# Mutating a nanobody against a Sphingomonas cytoskeletal protein

The target, from a polymer-forming cytoskeletal protein of Sphingomonas: MQVVRGNVEGPITLEADTVLRGNVMGDVTVRPGCRLELRGNVMGDVVLEGNATARIKGNLMGDVVQAR

The starting nanobody: QVQLQESGGGLVAAGGSLRLSCAASGNIFKNLAFGWYRQAPGKERELVASIFTDGAAAYADSVKGRFTISRDNAKNTVYLAMASLKPEDTAVYYCAAVLPDGDIEVSGPLRRKRYWGQGTQVTVSS

A model of the two together, with the target as the first chain:
């Protein structure tokens, strides 16, 4: 379980199960097999690849979209 | 149902300041997250500032240090204070609102319902 804090300038790709407590100024991509728990804020979309999942508890300005 | 109306746009000299307002209708103002987007001619609409339900704000790199987003729950209004304006800030500025889903688990696409204003023109002359 990875924890991301602070401000992230631009898009980020999560390659492990992650709790996001900070702010992301772009899209958040979740790799296959990974789970995002969003407790912070995302300006862009959450992009789920393959069987990735997310728990949305914080603020998401964009959509949840499915990628390959 | 939420209706949003922007105001405060206009023509301003480079280096100048403007304050945009976004008046929201309805009883759910304090439950909404808001964003200011802008769209210049021939470009896609871009998010420049957000203010979330907890009062936290986030900014695009292009406006950091120059723009400030705020909300006044008593007046059901969101503001965008713009300083040190540049010609590249010229655009139609749109207010948008999103109602958070609460605590939800998703494993596929989720389209967020967004409410949009009609926009207000900001023109920055050199």

Residues are numbered sequentially along each chain, not by an antibody scheme. All structures and outcomes were computed rather than measured, with each change in binding reflecting how a structure prediction model judged that variant's interface.

The site had two adjoining parts. In one, the binder's CDR3 formed backbone hydrogen bonds from Ile104, Val106 and Leu110 to target strand residues Ile56, Ala54 and Val64, respectively, along with salt bridges to target Arg35, Arg55 and Asp63. In the other, target Met25, Met43, Met61, Asn41 and Asn59 formed an uncharged patch, covered mainly by CDR2 and the framework. Each trial mutated the best binder so far, called the incumbent, and was compared with it.

Trial 1. Ala56Val/Glu105Leu raised predicted affinity and became the incumbent. In CDR3, Leu105 gave up the glutamate's salt bridge to target Arg35 but still lay against target Arg55, whose long aliphatic stem can suit a hydrophobic neighbour. Val56 in CDR2 only grazed target Asn23 and Asn41. The bridge appeared dispensable, although the contacts did not reveal which mutation helped.

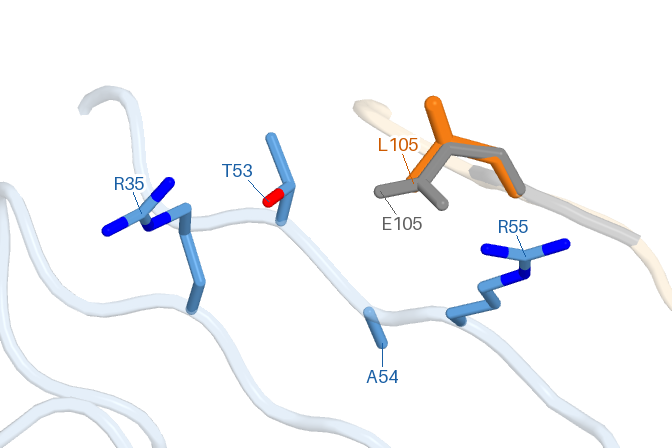
Glu105Leu beside target Arg35 and Arg55, with the old side chain in gray, the new one in orange and target residues in blue. Throughout, dashed lines are the polar contacts of just the one model drawn; the text counts only contacts that most of the models share.

Trial 2. Ile104Met/Ser107Ile made the nanobody far less likely to bind, by the model. Met104 kept the backbone hydrogen bond to target Ile56 but lost the packing that the branched isoleucine had supplied. Nearby in CDR3, Ile107 leaned on target Thr53, where serine had made only light contact. Either lost packing or added bulk could have been responsible.

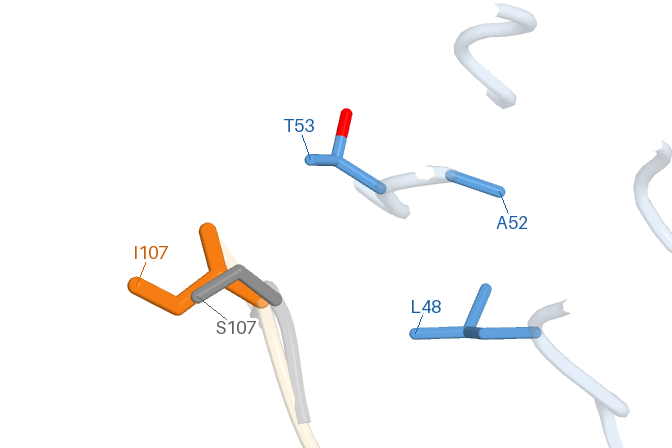
Ser107Ile with target Leu48, Ala52 and Thr53.

Trial 3. With Ser107Tyr/Gly108Thr, predicted affinity was much lower. Tyr107 rested against target Thr53, while Thr108 lost the glycine's faint contacts with target Leu48 and Gln66. This stretch of CDR3 may need small residues, or a backbone shape that glycine adopts most easily.

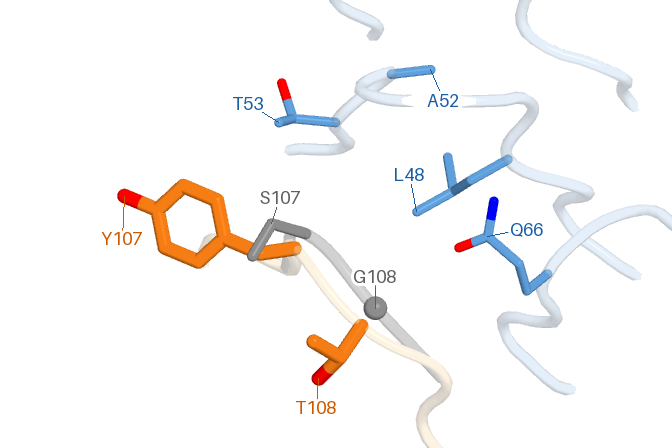
Ser107Tyr/Gly108Thr near target Leu48, Ala52, Thr53 and Gln66.

Trial 4. Gly35Lys/Gly108Arg sharply lowered predicted affinity. Gly35 in CDR1 had just reached target Met61, and Gly108 had skimmed target Leu48, Val64 and Gln66. The model could not place the variant reliably, leaving no new contacts to interpret. Long, charged side chains plausibly fitted poorly beside these largely nonpolar residues.

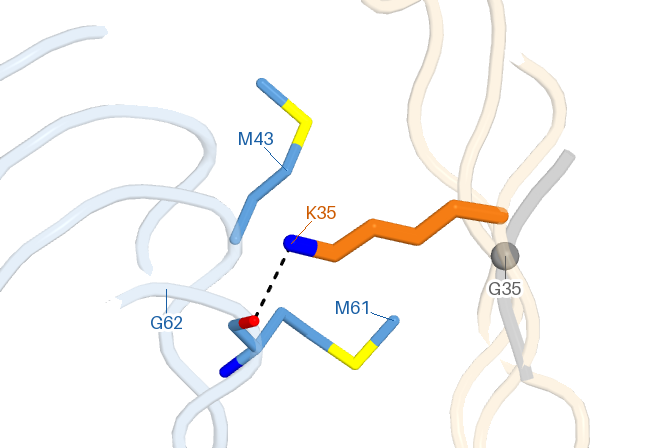
Gly35Lys with target Met43, Met61 and Gly62.

Trial 5. The Phe34Asp/Leu110Phe variant was less likely to bind, by the model. Phe110 preserved both the backbone bond and the packing with target Val64, and residue 34 in CDR1 remained at the fringe of target Met61. Binder Arg114 even gained a hydrogen bond to the backbone of target Gly62, so the contacts did not explain the decline.

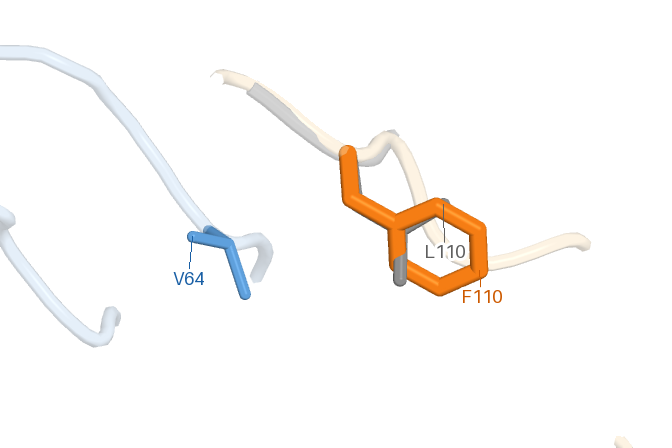
Leu110Phe beside target Val64.

Trial 6. Asp54Asn/Ala57Pro, both in CDR2, gave lower predicted affinity. Asp54 had hydrogen-bonded to target Asn41 and Ala57 had brushed target Met25, but neither replacement held a consistent contact. Asparagine is a weaker hydrogen-bond acceptor than aspartate, and proline restricts the backbone, so either might have disengaged the loop.

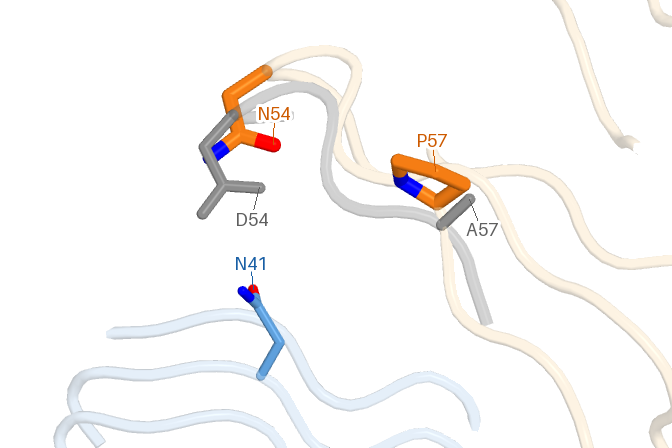
Asp54Asn/Ala57Pro near target Asn41.

Trial 7. After Asp54Asn/Arg112Gly, predicted affinity fell steeply. The bond from residue 54 to target Asn41 disappeared again. In CDR3, Arg112 had pressed against target Leu60 and hydrogen-bonded to its backbone and to target Asp63, whereas glycine merely grazed Asp63. Binder Tyr37 and Arg114 gained bonds to the target backbone, but Phe52 and Leu105 lost packing, suggesting a wider shift in the interface.

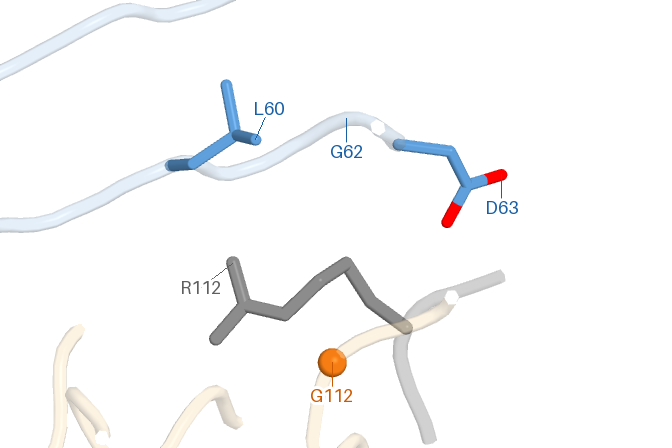
Arg112Gly with target Leu60, Gly62 and Asp63.

Trial 8. Tyr59Gln/Asp103Gly left the nanobody less likely to bind, by the model. Binder residue 59 in CDR2 stayed in marginal contact with target Met43. In CDR3, Gly103 exchanged a salt bridge to target Arg55 and packing against Lys57 for backbone hydrogen bonds to target Arg55 and Ile56. These may have been a poor substitute for the charge pair.

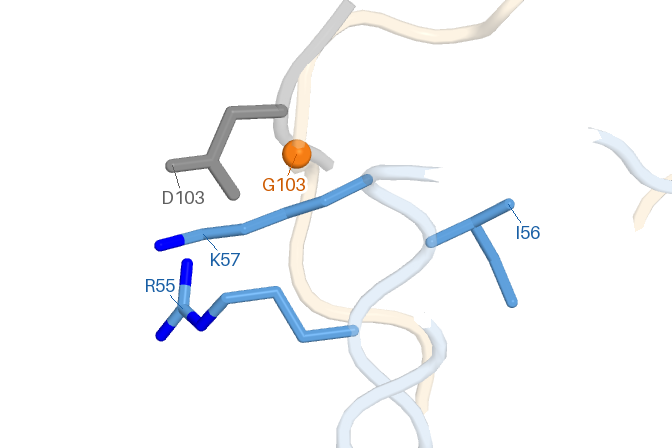
Asp103Gly beside target Arg55, Ile56 and Lys57.

Trial 9. For Phe52Tyr/Thr53Ser in CDR2, predicted affinity was lower. Tyr52 still covered target Asn41 and Asn59, while exchanging contact with Val42 for Met61. Ser53 lost the threonine's hydrogen bond and packing with target Asn59. That loss or the ring's new hydroxyl could have mattered, although both mutations were conservative.

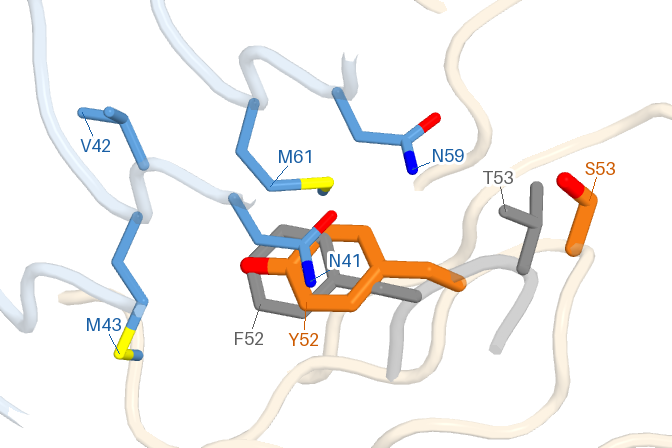
Phe52Tyr/Thr53Ser among target Asn41, Val42, Asn59 and Met61.

Trial 10. Arg112Gln alone made binding more likely, by the model, and was carried forward. Glutamine lost the packing against target Leu60 but kept the hydrogen bonds to that residue's backbone and to target Asp63. Both it and binder Arg114 gained bonds to the backbone of target Gly62. The position therefore seemed to need hydrogen bonding rather than positive charge, a role the shorter, neutral amide could fill.

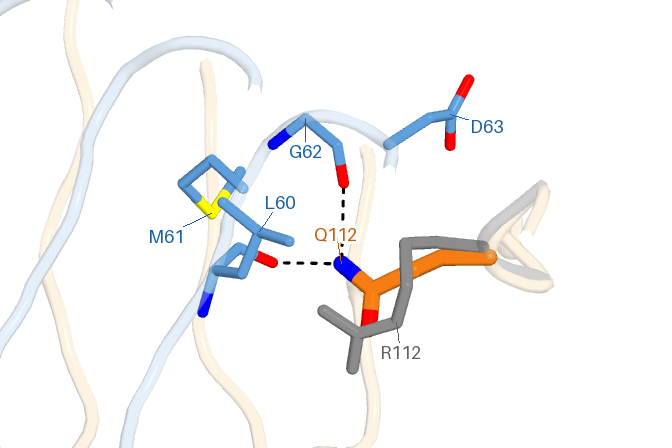
Arg112Gln with target Leu60, Gly62 and Asp63.

Trial 11. Ala58Leu/Leu105Pro had lower predicted affinity than the new incumbent. Leu58 in CDR2 added target Asn23 to the alanine's contacts with Met25 and Met43. Pro105, however, scarcely reached target Arg55, and its neighbours Ile104 and Val106 lost their packing against target Ile56 and Ala54. Proline fits poorly in paired strands and may have distorted this segment.

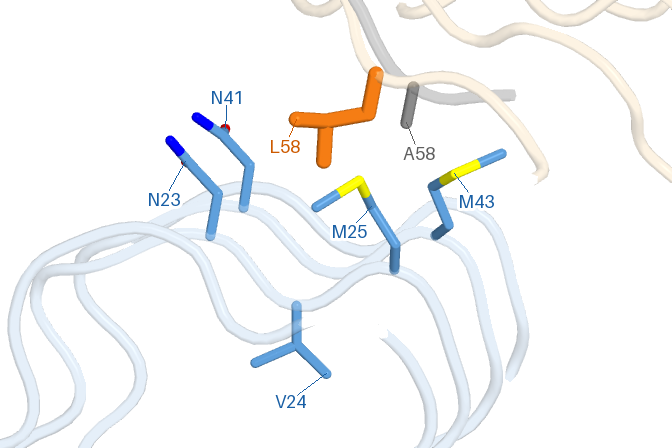
Ala58Leu near target Asn23, Met25 and Met43.

Trial 12. With Phe34Leu/Gly108Val, the model rated binding far less likely. Residue 34 remained peripheral to target Met61, and Val108 retained only a faint contact with target Val64. Binder Leu47 gained packing against target Met61, but Phe52 lost it, and binder Val106 loosened from target Ala54. A third large drop involving Gly108 cast suspicion on its replacement without isolating it.

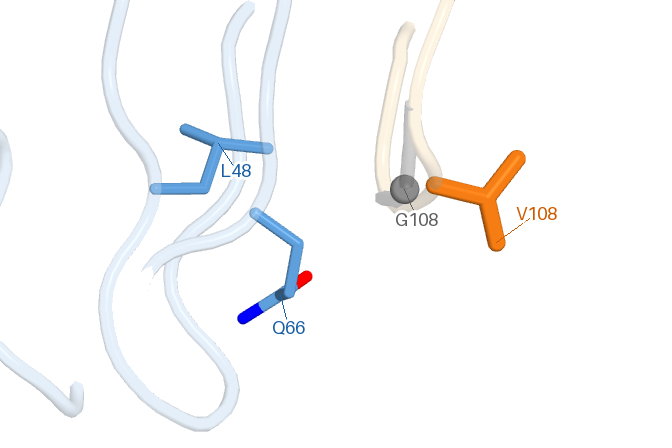
Gly108Val with target Leu48 and Gln66.

Trial 13. Asp103Ile/Gly108Ser brought a large fall in predicted affinity. Ile103 stayed against target Lys57 but could not form the salt bridge to Arg55. Ser108 kept the glycine's light contacts, yet binder Ile104, Leu105 and Val106 all lost packing. Changing both ends of this segment apparently unsettled the residues between them.

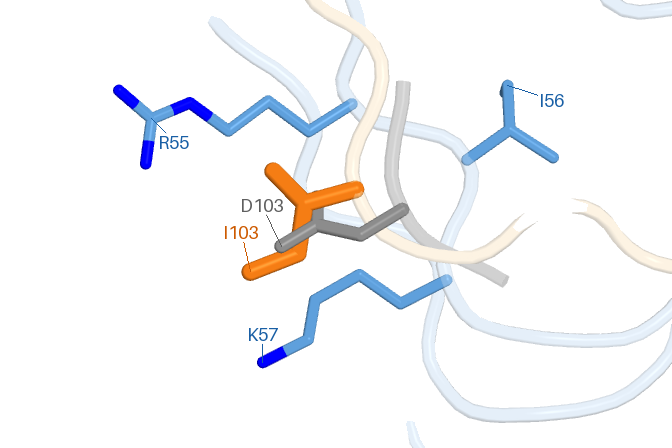
Asp103Ile beside target Arg55, Ile56 and Lys57.

Trial 14. The Asp103Tyr/Arg114Thr variant was much less likely to bind, by the model, which found no dependable placement for it. The mutations removed two CDR3 side chains that had formed salt bridges, to target Arg55 and Asp63 respectively. Arg114 had also bonded to the backbone of target Met61 and Gly62, which a short threonine would probably struggle to reach.

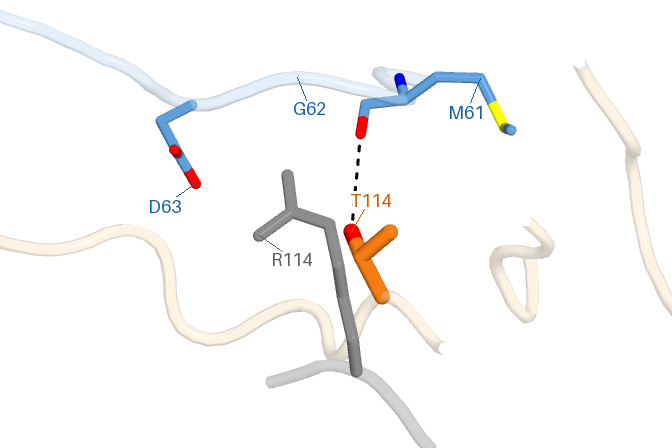
Arg114Thr with target Met61, Gly62 and Asp63.

Trial 15. Ala33Asn/Ala58Leu gave higher predicted affinity and became the incumbent. In CDR1, Asn33 turned a faint contact with target Asn59 into packing and a hydrogen bond, while binder Thr53 relinquished both. Leu58 spread across target Asn23, Met25, Asn41 and Met43, and framework residues Tyr37 and Leu47 settled against target Met61. Either mutation could have supplied the gain, but the result pointed to proline as the likelier liability in trial 11.

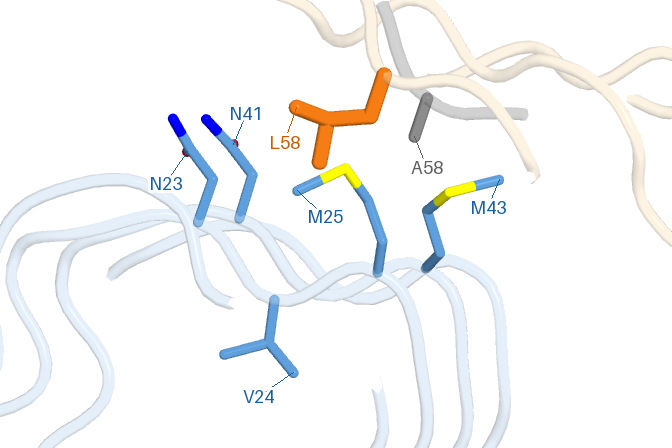
Ala58Leu among target Asn23, Met25, Asn41 and Met43.

Trial 16. Phe52Met left predicted affinity essentially unchanged, and the incumbent kept its phenylalanine. Methionine covered the same target residues, Asn41, Asn59 and Met61, although binder Tyr37 lost its packing against Met61. Hydrophobic bulk seemed sufficient here without an aromatic ring.

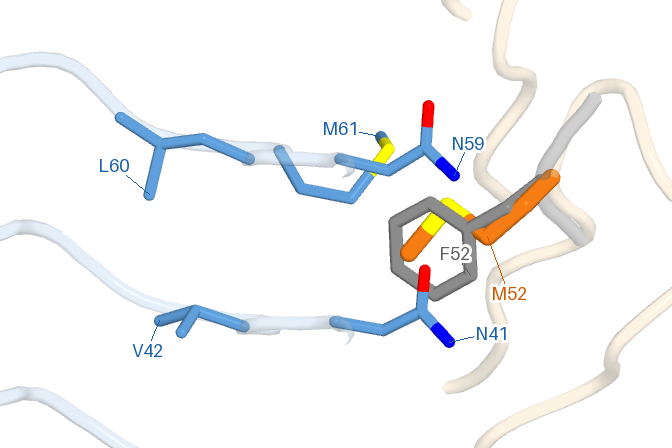
Phe52Met with target Asn41, Asn59 and Met61.

Trial 17. With Ser50Lys/Asp103Tyr, predicted affinity was far lower, and the modelled complex was too uncertain to interpret. Ser50 in CDR2 had nestled against target Met43 and Met61, probably an unfavorable setting for a long, charged lysine. Tyr103 also removed the charge that had paired with target Arg55, so the cause could not be assigned to one mutation.

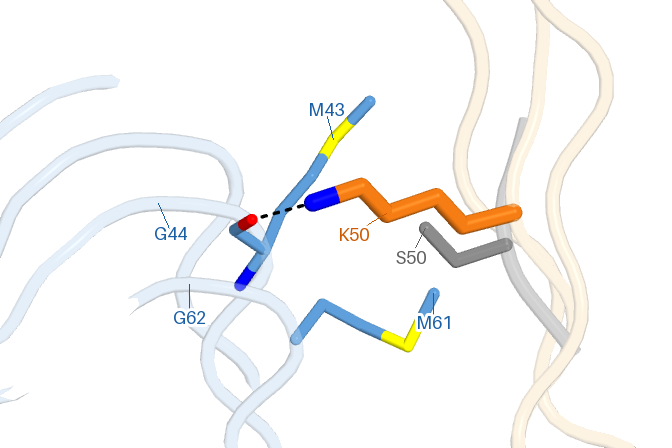
Ser50Lys near target Met43 and Met61.

Trial 18. Thr53Asn/Leu58Val was about as likely to bind as the incumbent, by the model, and was not adopted. Asn53 formed a hydrogen bond to target Asn59, which threonine had by then only grazed. The smaller Val58 kept contact with target Met25 and Met43 but lost Asn23 and Asn41. The effects may have cancelled, or both may have been small.

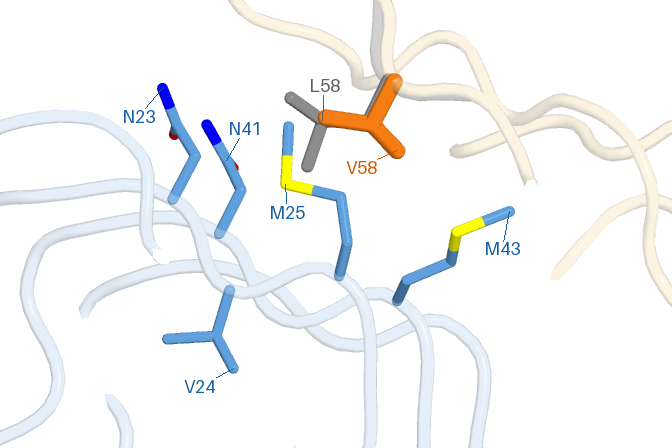
Leu58Val with target Asn23, Met25, Asn41 and Met43.

The best design was the incumbent from trial 15, carrying Ala33Asn/Ala56Val/Ala58Leu/Glu105Leu/Arg112Gln. Its interface was modelled confidently, and its predicted affinity was much higher than that of the starting nanobody.

The final sequence: QVQLQESGGGLVAAGGSLRLSCAASGNIFKNLNFGWYRQAPGKERELVASIFTDGVALYADSVKGRFTISRDNAKNTVYLAMASLKPEDTAVYYCAAVLPDGDILVSGPLRQKRYWGQGTQVTVSS

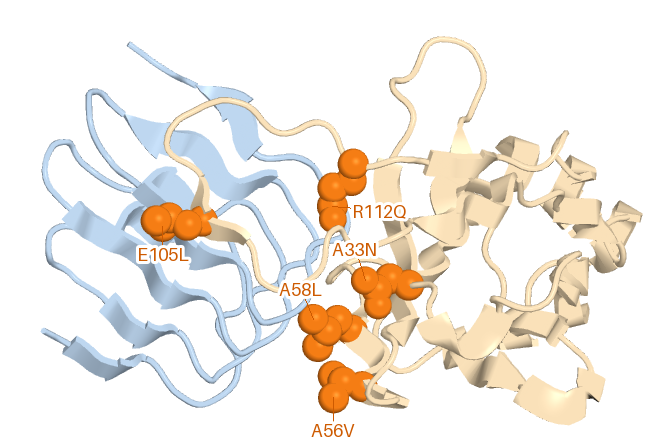
The final complex, with the target in pale blue, the binder in pale orange and side chains that differ from the start as orange spheres.

Along the target's strands, the predictions favored a CDR3 that paired backbone to backbone through hydrophobic Ile104, Val106 and Leu110, with Leu105 resting on target Arg55. Polar contacts flanked this segment: binder Asp103 and Arg114 paired with target Arg55 and Asp63, while residue 112 hydrogen-bonded to the target backbone. Glutamine there was the only gain traced to a single mutation.

Over the methionine-rich patch, the predictions favored uncharged coverage from binder Tyr37, Leu47 and Val98, with phenylalanine or methionine at 52 and an aliphatic side chain such as leucine at 58. Binder Asn33 and Asp54 supplied hydrogen bonds to target Asn59 and Asn41, and framework Lys64 added a salt bridge to target Glu9.

The predictions disfavored binders that replaced Gly108, Asp103, Asp54 or Arg114, as well as those with lysine at 35 or 50, bulk at 107, proline at 57 or 105, or glycine at 112. All of these cautions came from paired mutations, so the best supported were those that recurred most with different partners: keeping glycine at 108 and aspartate at 103.